Client: A proline wedged between two arginines marks the helix at this site. The target is a YCII-related domain-containing protein from Actinomycetes, possibly just one domain of it.

Target sequence: MPTFAVTYSYSDDTAAGRDQHRPRHVEFLQSQFDGGRLVKSGPFGPDEAPGALLLITGESKADVEALMDQDPFFQNDRVEERSIRQWNIFFGANEK

Starting minibinder, 87 residues: EEVVAELNGLPLVFNEERPRLELDADTKEEIEKILEDEKTKKRLLDALKKYNVSMAILRAKDGALYAFYLIDGKITGPYYSPNGRLQ

How do they meet?

Consultant: All structures and binding outcomes here are computed by a model, and none is measured in an experiment. That proline is the target's Pro23, between Arg22 and Arg24. The binder lays Tyr69 and Ile71 against this helix, while its Arg18 and Arg20 form salt bridges with target Asp19. Near the binder's end, Arg85 meets a target loop and Gln87 a target strand. Each step makes substitutions in the reference, meaning the best binder so far.

Client: What comes of R18Y, Y69Q and D72R?

Consultant: The model makes this variant far less likely to bind. It finds no reliable pose, so only the old contacts offer clues. Binder Arg18 and Asp72 pair with target Asp19 and Arg24, and binder Tyr69 covers the helix. Removing both charge pairs and an aromatic ring, while placing arginine near arginine, plausibly adds up.

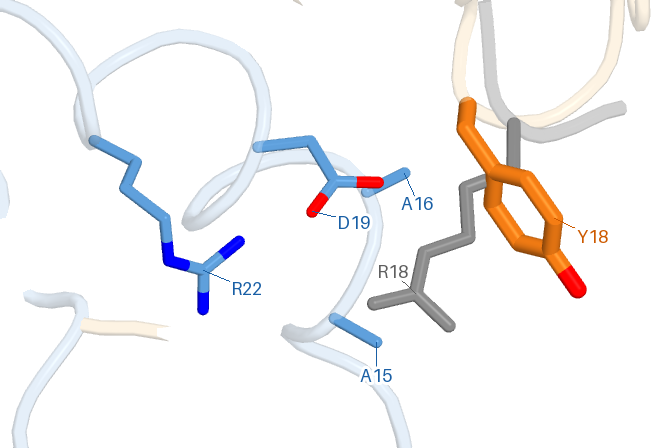
R18Y laid onto the earlier pose, with the old side chain gray, the new one orange, and target Ala15, Ala16, Asp19 and Arg22 blue. The close-ups each come from a single predicted structure, whose polar contacts are dashed; only those that persist from model to model count as bonds in the text.

Client: And I71F alone?

Consultant: It is more likely to bind, by the model, and becomes the reference. At this strand position isoleucine touches target Pro23, Arg24 and Glu27, whereas phenylalanine rests only on Arg24, which loses its salt bridge to binder Asp72. An aromatic ring can stack against arginine, but the contacts alone don't explain the gain.

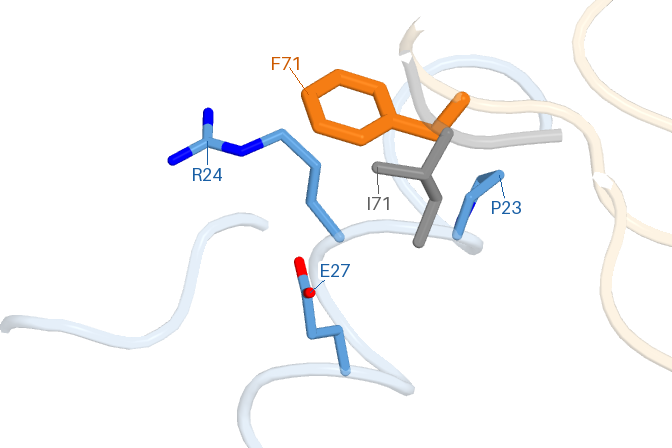
I71F beside target Pro23, Arg24 and Glu27.

Client: What about L70M, R85M and L86K?

Consultant: Predicted binding becomes far less likely, with no dependable pose. In the reference, binder Arg85 hydrogen-bonds to the backbone of target Phe44, Gly45 and Glu48, which methionine's side chain cannot do. Binder Leu86 lies against target Arg22, where lysine might be repelled. Binder Leu70 only grazes the helix.

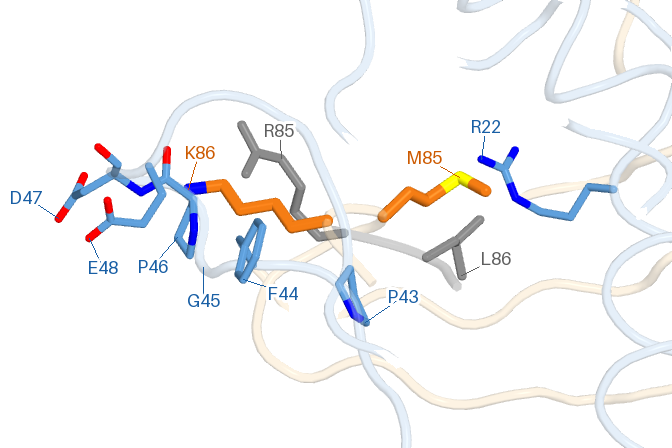
R85M and L86K laid onto the earlier pose, near target Arg22 and Pro43 through Glu48.

Client: How do V13I, P19K and L70V fare?

Consultant: They leave the binder much less likely to bind in the model, which cannot place it with confidence. Binder Val13 and Pro19 have no lasting target contact, and Leu70 hardly any, so the contacts offer no explanation. A disturbance of the binder's own fold is possible.

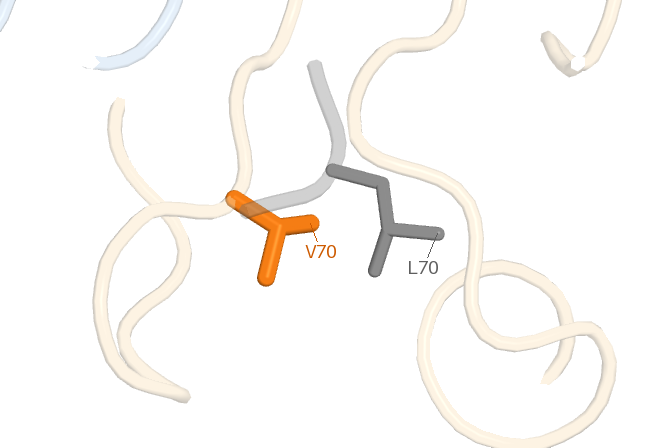
L70V, with no target residue close enough to be drawn.

Client: Take R18E, F71L and N83S.

Consultant: The model rates that combination less likely to bind. Binder Leu71 recovers the helix contacts of the original isoleucine, but Glu18 gives up the salt bridge to target Asp19, and binder Ser83 lets go of target Pro46. Binder Arg20 and Ser54 also lose their bonds to Asp19, perhaps because an acid is unwelcome beside it.

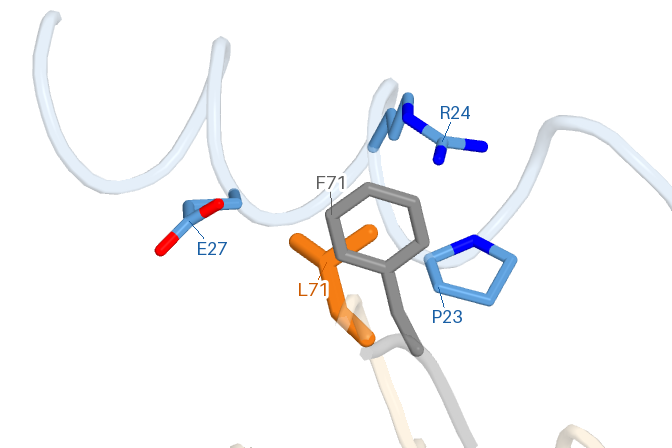
F71L against target Pro23, Arg24 and Glu27.

Client: And M55R, F71V and T76L?

Consultant: Binding is more likely, by the model, and all three enter the reference. Where binder Met55 simply touches target Asp19, Arg55 hydrogen-bonds to its backbone and meets target Pro23, despite the like charge of Arg22 nearby. Binder Val71 spans target Pro23, Arg24 and Glu27, and binder Leu76 reaches target Val26 and Glu27, which threonine does not. Binder Asp72 regains its salt bridge, and Tyr79 bonds to target Gln30. These strands seem to cover the helix better, though no single substitution can take the credit.

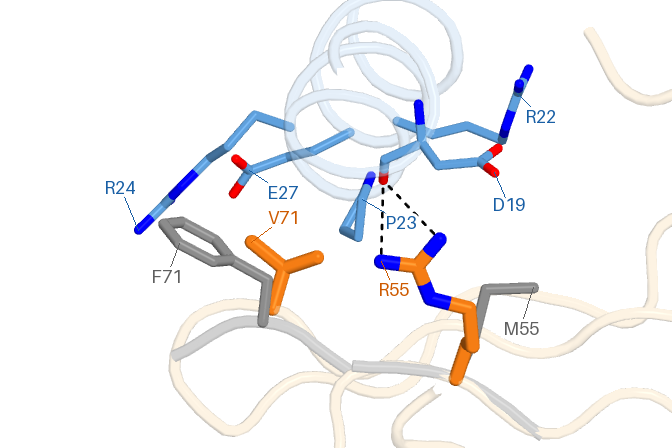
F71V and M55R, with the old binder laid onto the new pose, near target Asp19, Arg22, Pro23, Arg24 and Glu27.

Client: What happens with N83M, R85W and L86E?

Consultant: The modelled chance of binding falls sharply. Binder Trp85 touches target Pro43 and Pro46 but makes none of arginine's hydrogen bonds to the loop, and binder Met83 loses hold of Pro46. Binder Glu86 gains a salt bridge with target Arg22, yet also sits near the target's negative Asp19. The new charge pair apparently cannot cover the losses.

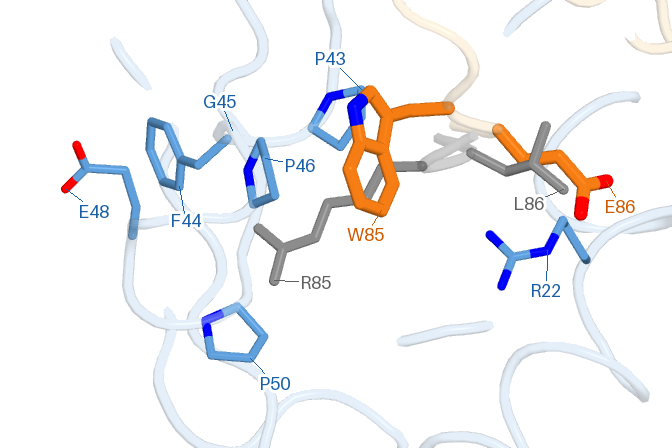
R85W and L86E with target Arg22, Pro43 and loop residues including Pro46.

Client: How about D72S, N83R and L86F?

Consultant: This variant is far less likely to bind, by the model, and its pose is uncertain. Serine removes the charge that pairs with target Arg24, while bulkier side chains replace those touching target Pro46 and Arg22. Crowding is a possible cause.

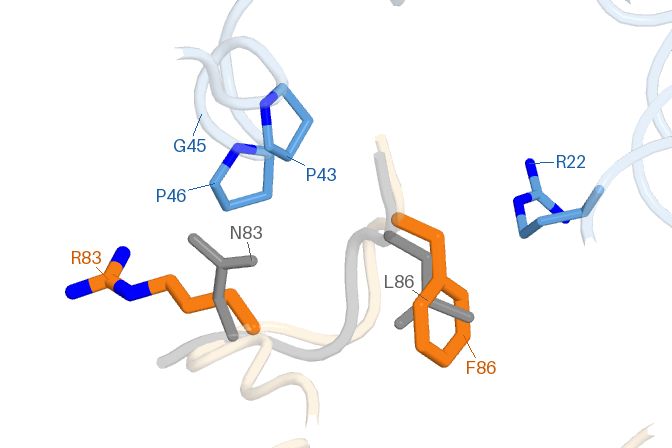
L86F and N83R near target Arg22, Pro43, Gly45 and Pro46.

Client: What do R18K, D72N and L76F do?

Consultant: They lower the predicted likelihood of binding. Neutral Asn72 on the binder loses the salt bridge to target Arg24, a plausible cost. Binder Phe76 meets target Glu27 and Gln30 instead of Val26 and Glu27, and binder Arg55 slips off target Pro23. Binder position 18 has little contact either way.

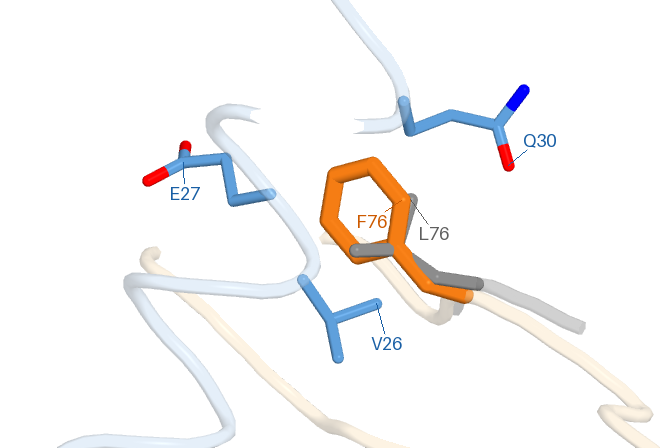
L76F beside target Val26, Glu27 and Gln30.

Client: And R85K by itself?

Consultant: Less likely to bind, according to the model. Lysine keeps the charge but touches only target Pro43, losing the hydrogen bonds to the backbone of Phe44, Gly45 and Glu48. This suggests that the target loop needs arginine's flat, branched tip, which can donate to several carbonyl oxygens at once.

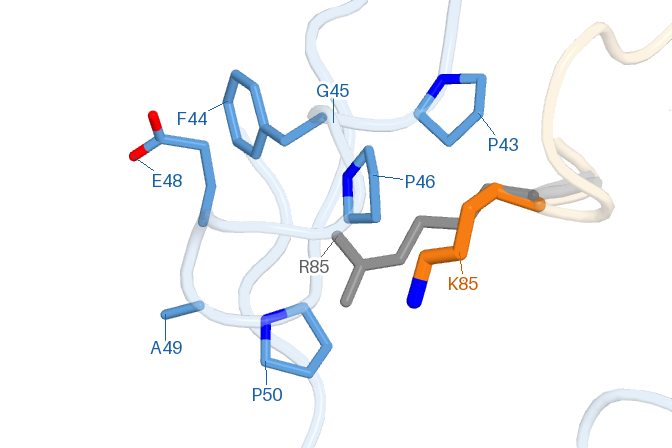
R85K with target Pro43, Phe44, Gly45, Pro46, Glu48 and Pro50.

Client: What of S54E, Y79F and L86V?

Consultant: The model finds binding about as likely as before, so the reference stays. Binder positions 54, 79 and 86 still touch target Pro23, Val26 and Arg22, respectively. Phenylalanine lacks the hydroxyl that bonds to target Gln30, so that bond looks dispensable, at least in this combination.

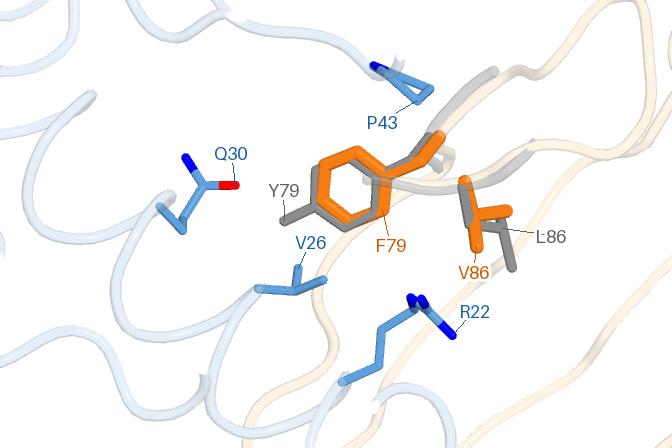
Y79F and L86V near target Arg22, Val26, Gln30 and Pro43.

Client: Consider D72S, L76I and Q87I.

Consultant: Together they make binding less likely in the prediction. Binder Ile76 keeps leucine's contacts, but Ser72 drops the salt bridge to target Arg24. Binder Ile87 adds contact with target Ala52 while forfeiting glutamine's hydrogen bonds to target Ser41 and Gly42. Extra nonpolar contact seems a poor exchange for these polar links.

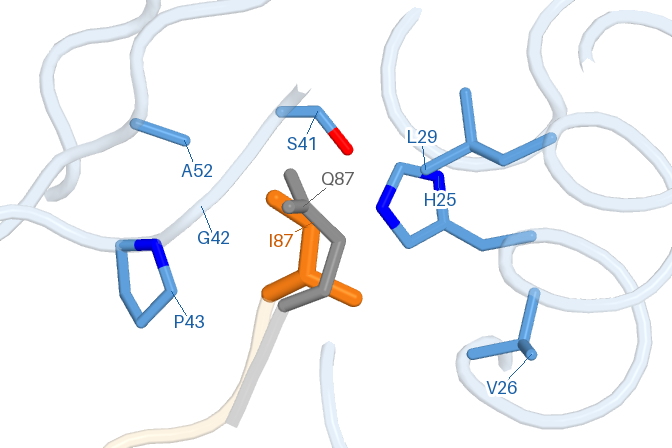
Q87I among target His25, Leu29, Ser41, Gly42 and Ala52.

Client: Where do L76Q, R85G and L86H lead?

Consultant: To a design the model considers much less likely to bind, with no settled pose. Glycine leaves no side chain to hold the target loop, and both binder leucines that lie against the helix become more polar. Any of these could contribute.

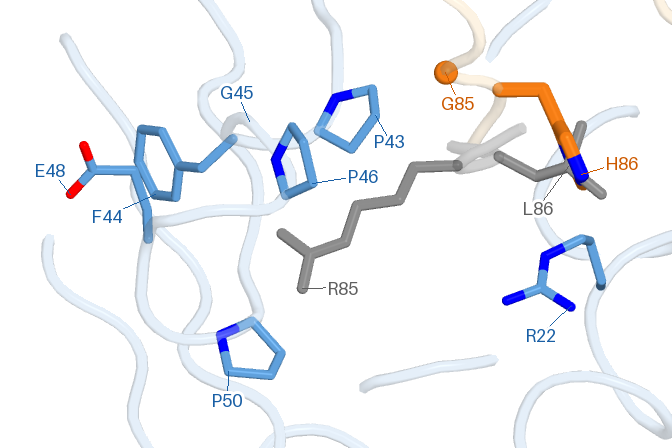
R85G and L86H near target Arg22, Pro43 and loop residues including Phe44 and Glu48.

Client: And F14L, L65I and Q87H?

Consultant: This step is more likely to bind, by the model, and all three substitutions carry forward. Binder His87 keeps the hydrogen bonds to target Ser41 and Gly42 and adds contact with target Pro43 and Leu54, while its backbone bond moves from target Arg22 to His25. Binder Leu76 loses touch with target Val26. A polar ring may fill the space by the target strand better while still bonding. Binder Leu14 and Ile65 stay off the target but could help through the fold, so histidine's share is unknown.

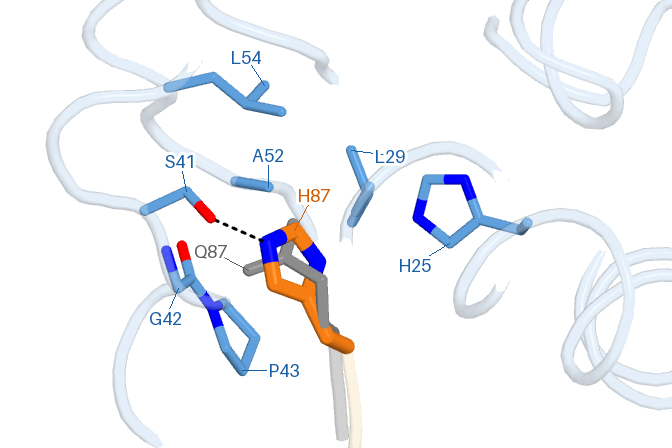
Q87H among target His25, Leu29, Ser41, Gly42, Pro43 and Leu54.

Client: What does R85Y do alone?

Consultant: It makes predicted binding less likely. Tyrosine touches only target Pro46, the bonds to the loop backbone disappear, and binder Asn83 loses its own contact with that proline. A ring against proline apparently cannot replace arginine's hydrogen bonds.

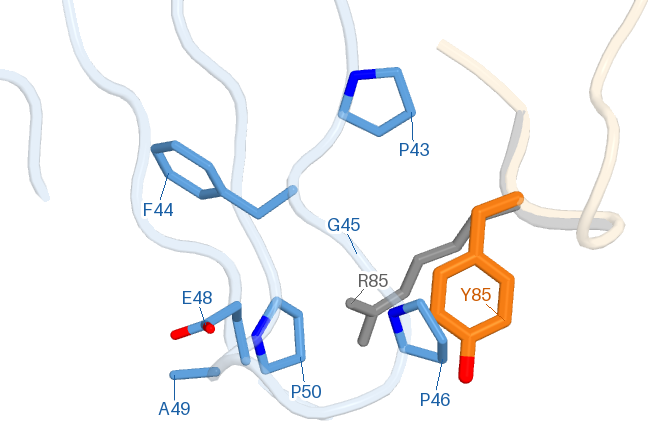
R85Y with target Pro43, Phe44, Gly45, Pro46, Glu48 and Pro50.

Client: And V71P?

Consultant: By the model, the likelihood of binding drops. Proline keeps valine's contacts with target Pro23, Arg24 and Glu27, and even adds a bond from its backbone to Arg24, though binder Arg55 loses contact with Pro23. Since proline lacks the backbone NH used in strand pairing, the cost may lie within the binder's sheet.

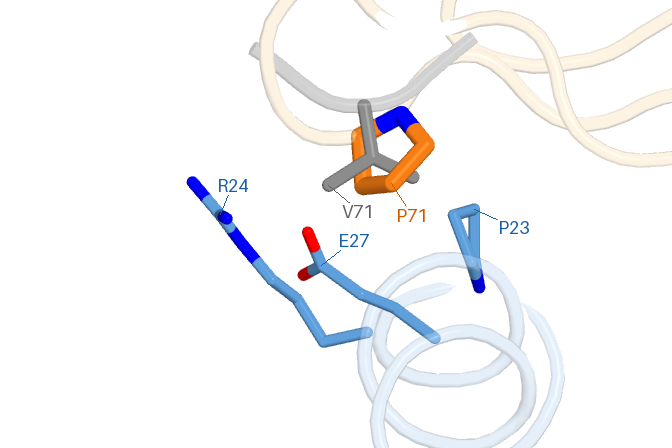
V71P against target Pro23, Arg24 and Glu27.

Client: How do R55Y, N83T and H87I turn out?

Consultant: Far less likely to bind, the model says. In the reference, binder Arg55 holds target Asp19 by both a salt bridge and a bond to its backbone, whereas Tyr55 scarcely reaches it. Binder Ile87 gains a backbone bond to target Tyr10 but loses the bonds to Ser41 and Gly42 and contact with Pro43 and Leu54. Binder Thr83 still touches target Pro46. Losing polar anchors in two places probably explains the fall.

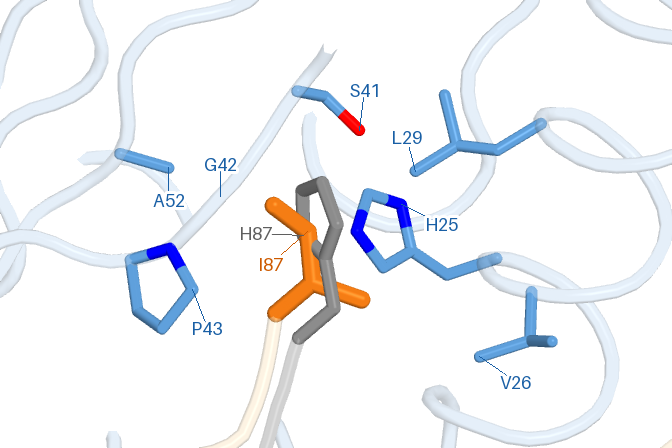
H87I among target His25, Leu29, Ser41, Gly42 and Pro43.

Client: What about V71G, R85Q and L86F?

Consultant: The model judges binding much less likely and offers no trustworthy pose. Glycine removes valine's contact with the target helix and may loosen the binder strand. Glutamine is shorter than arginine and unlikely to span the target loop, while phenylalanine adds bulk beside target Arg22. Their effects cannot be separated.

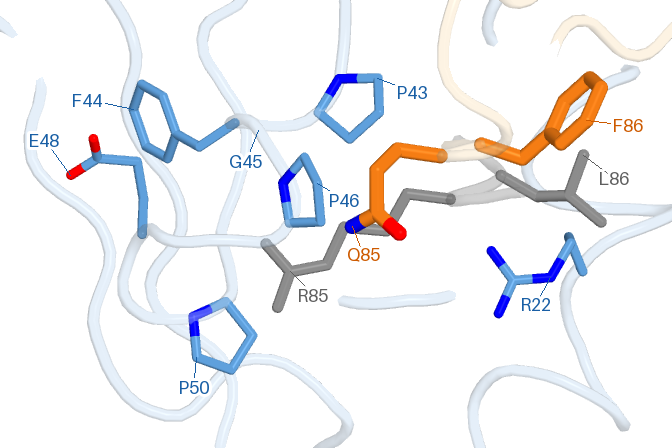
R85Q and L86F near target Arg22, Pro43 and loop residues including Gly45 and Glu48.

Client: Which design comes out best overall?

Consultant: The one carrying F14L, M55R, L65I, I71V, T76L and Q87H. By the model it is far more likely to bind than the start, and its interface is predicted with confidence.

Final sequence: EEVVAELNGLPLVLNEERPRLELDADTKEEIEKILEDEKTKKRLLDALKKYNVSRAILRAKDGAIYAFYLVDGKILGPYYSPNGRLH

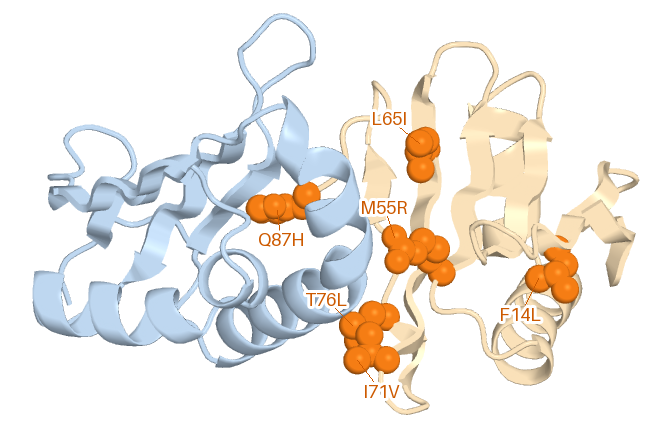
The whole final complex, with the target pale blue, the binder pale orange and side chains that differ from the start as orange spheres.

Client: So what does this target want from a binder?

Consultant: The predictions favor arginine at binder position 85, bonding to the backbone of target Phe44, Gly45 and Glu48. Lysine and tyrosine each fall short as lone substitutions. At binder position 87 they favor a side chain that hydrogen-bonds to target Ser41 and Gly42, such as histidine or glutamine.

Along the helix, they favor binder Arg55 facing target Asp19 and binder Asp72 facing target Arg24, with the binder's Tyr69, Val71, Leu76 and an aromatic ring at 79 supplying nonpolar cover. Most of these preferences, like that at 87, come from grouped substitutions and are less certain.

They argue against proline in the strand at 71 and, more tentatively, glycine there or a charge at 86. Above all, they discourage trading the binder's hydrogen-bonding side chains at 85 and 87 for ones that only fill space.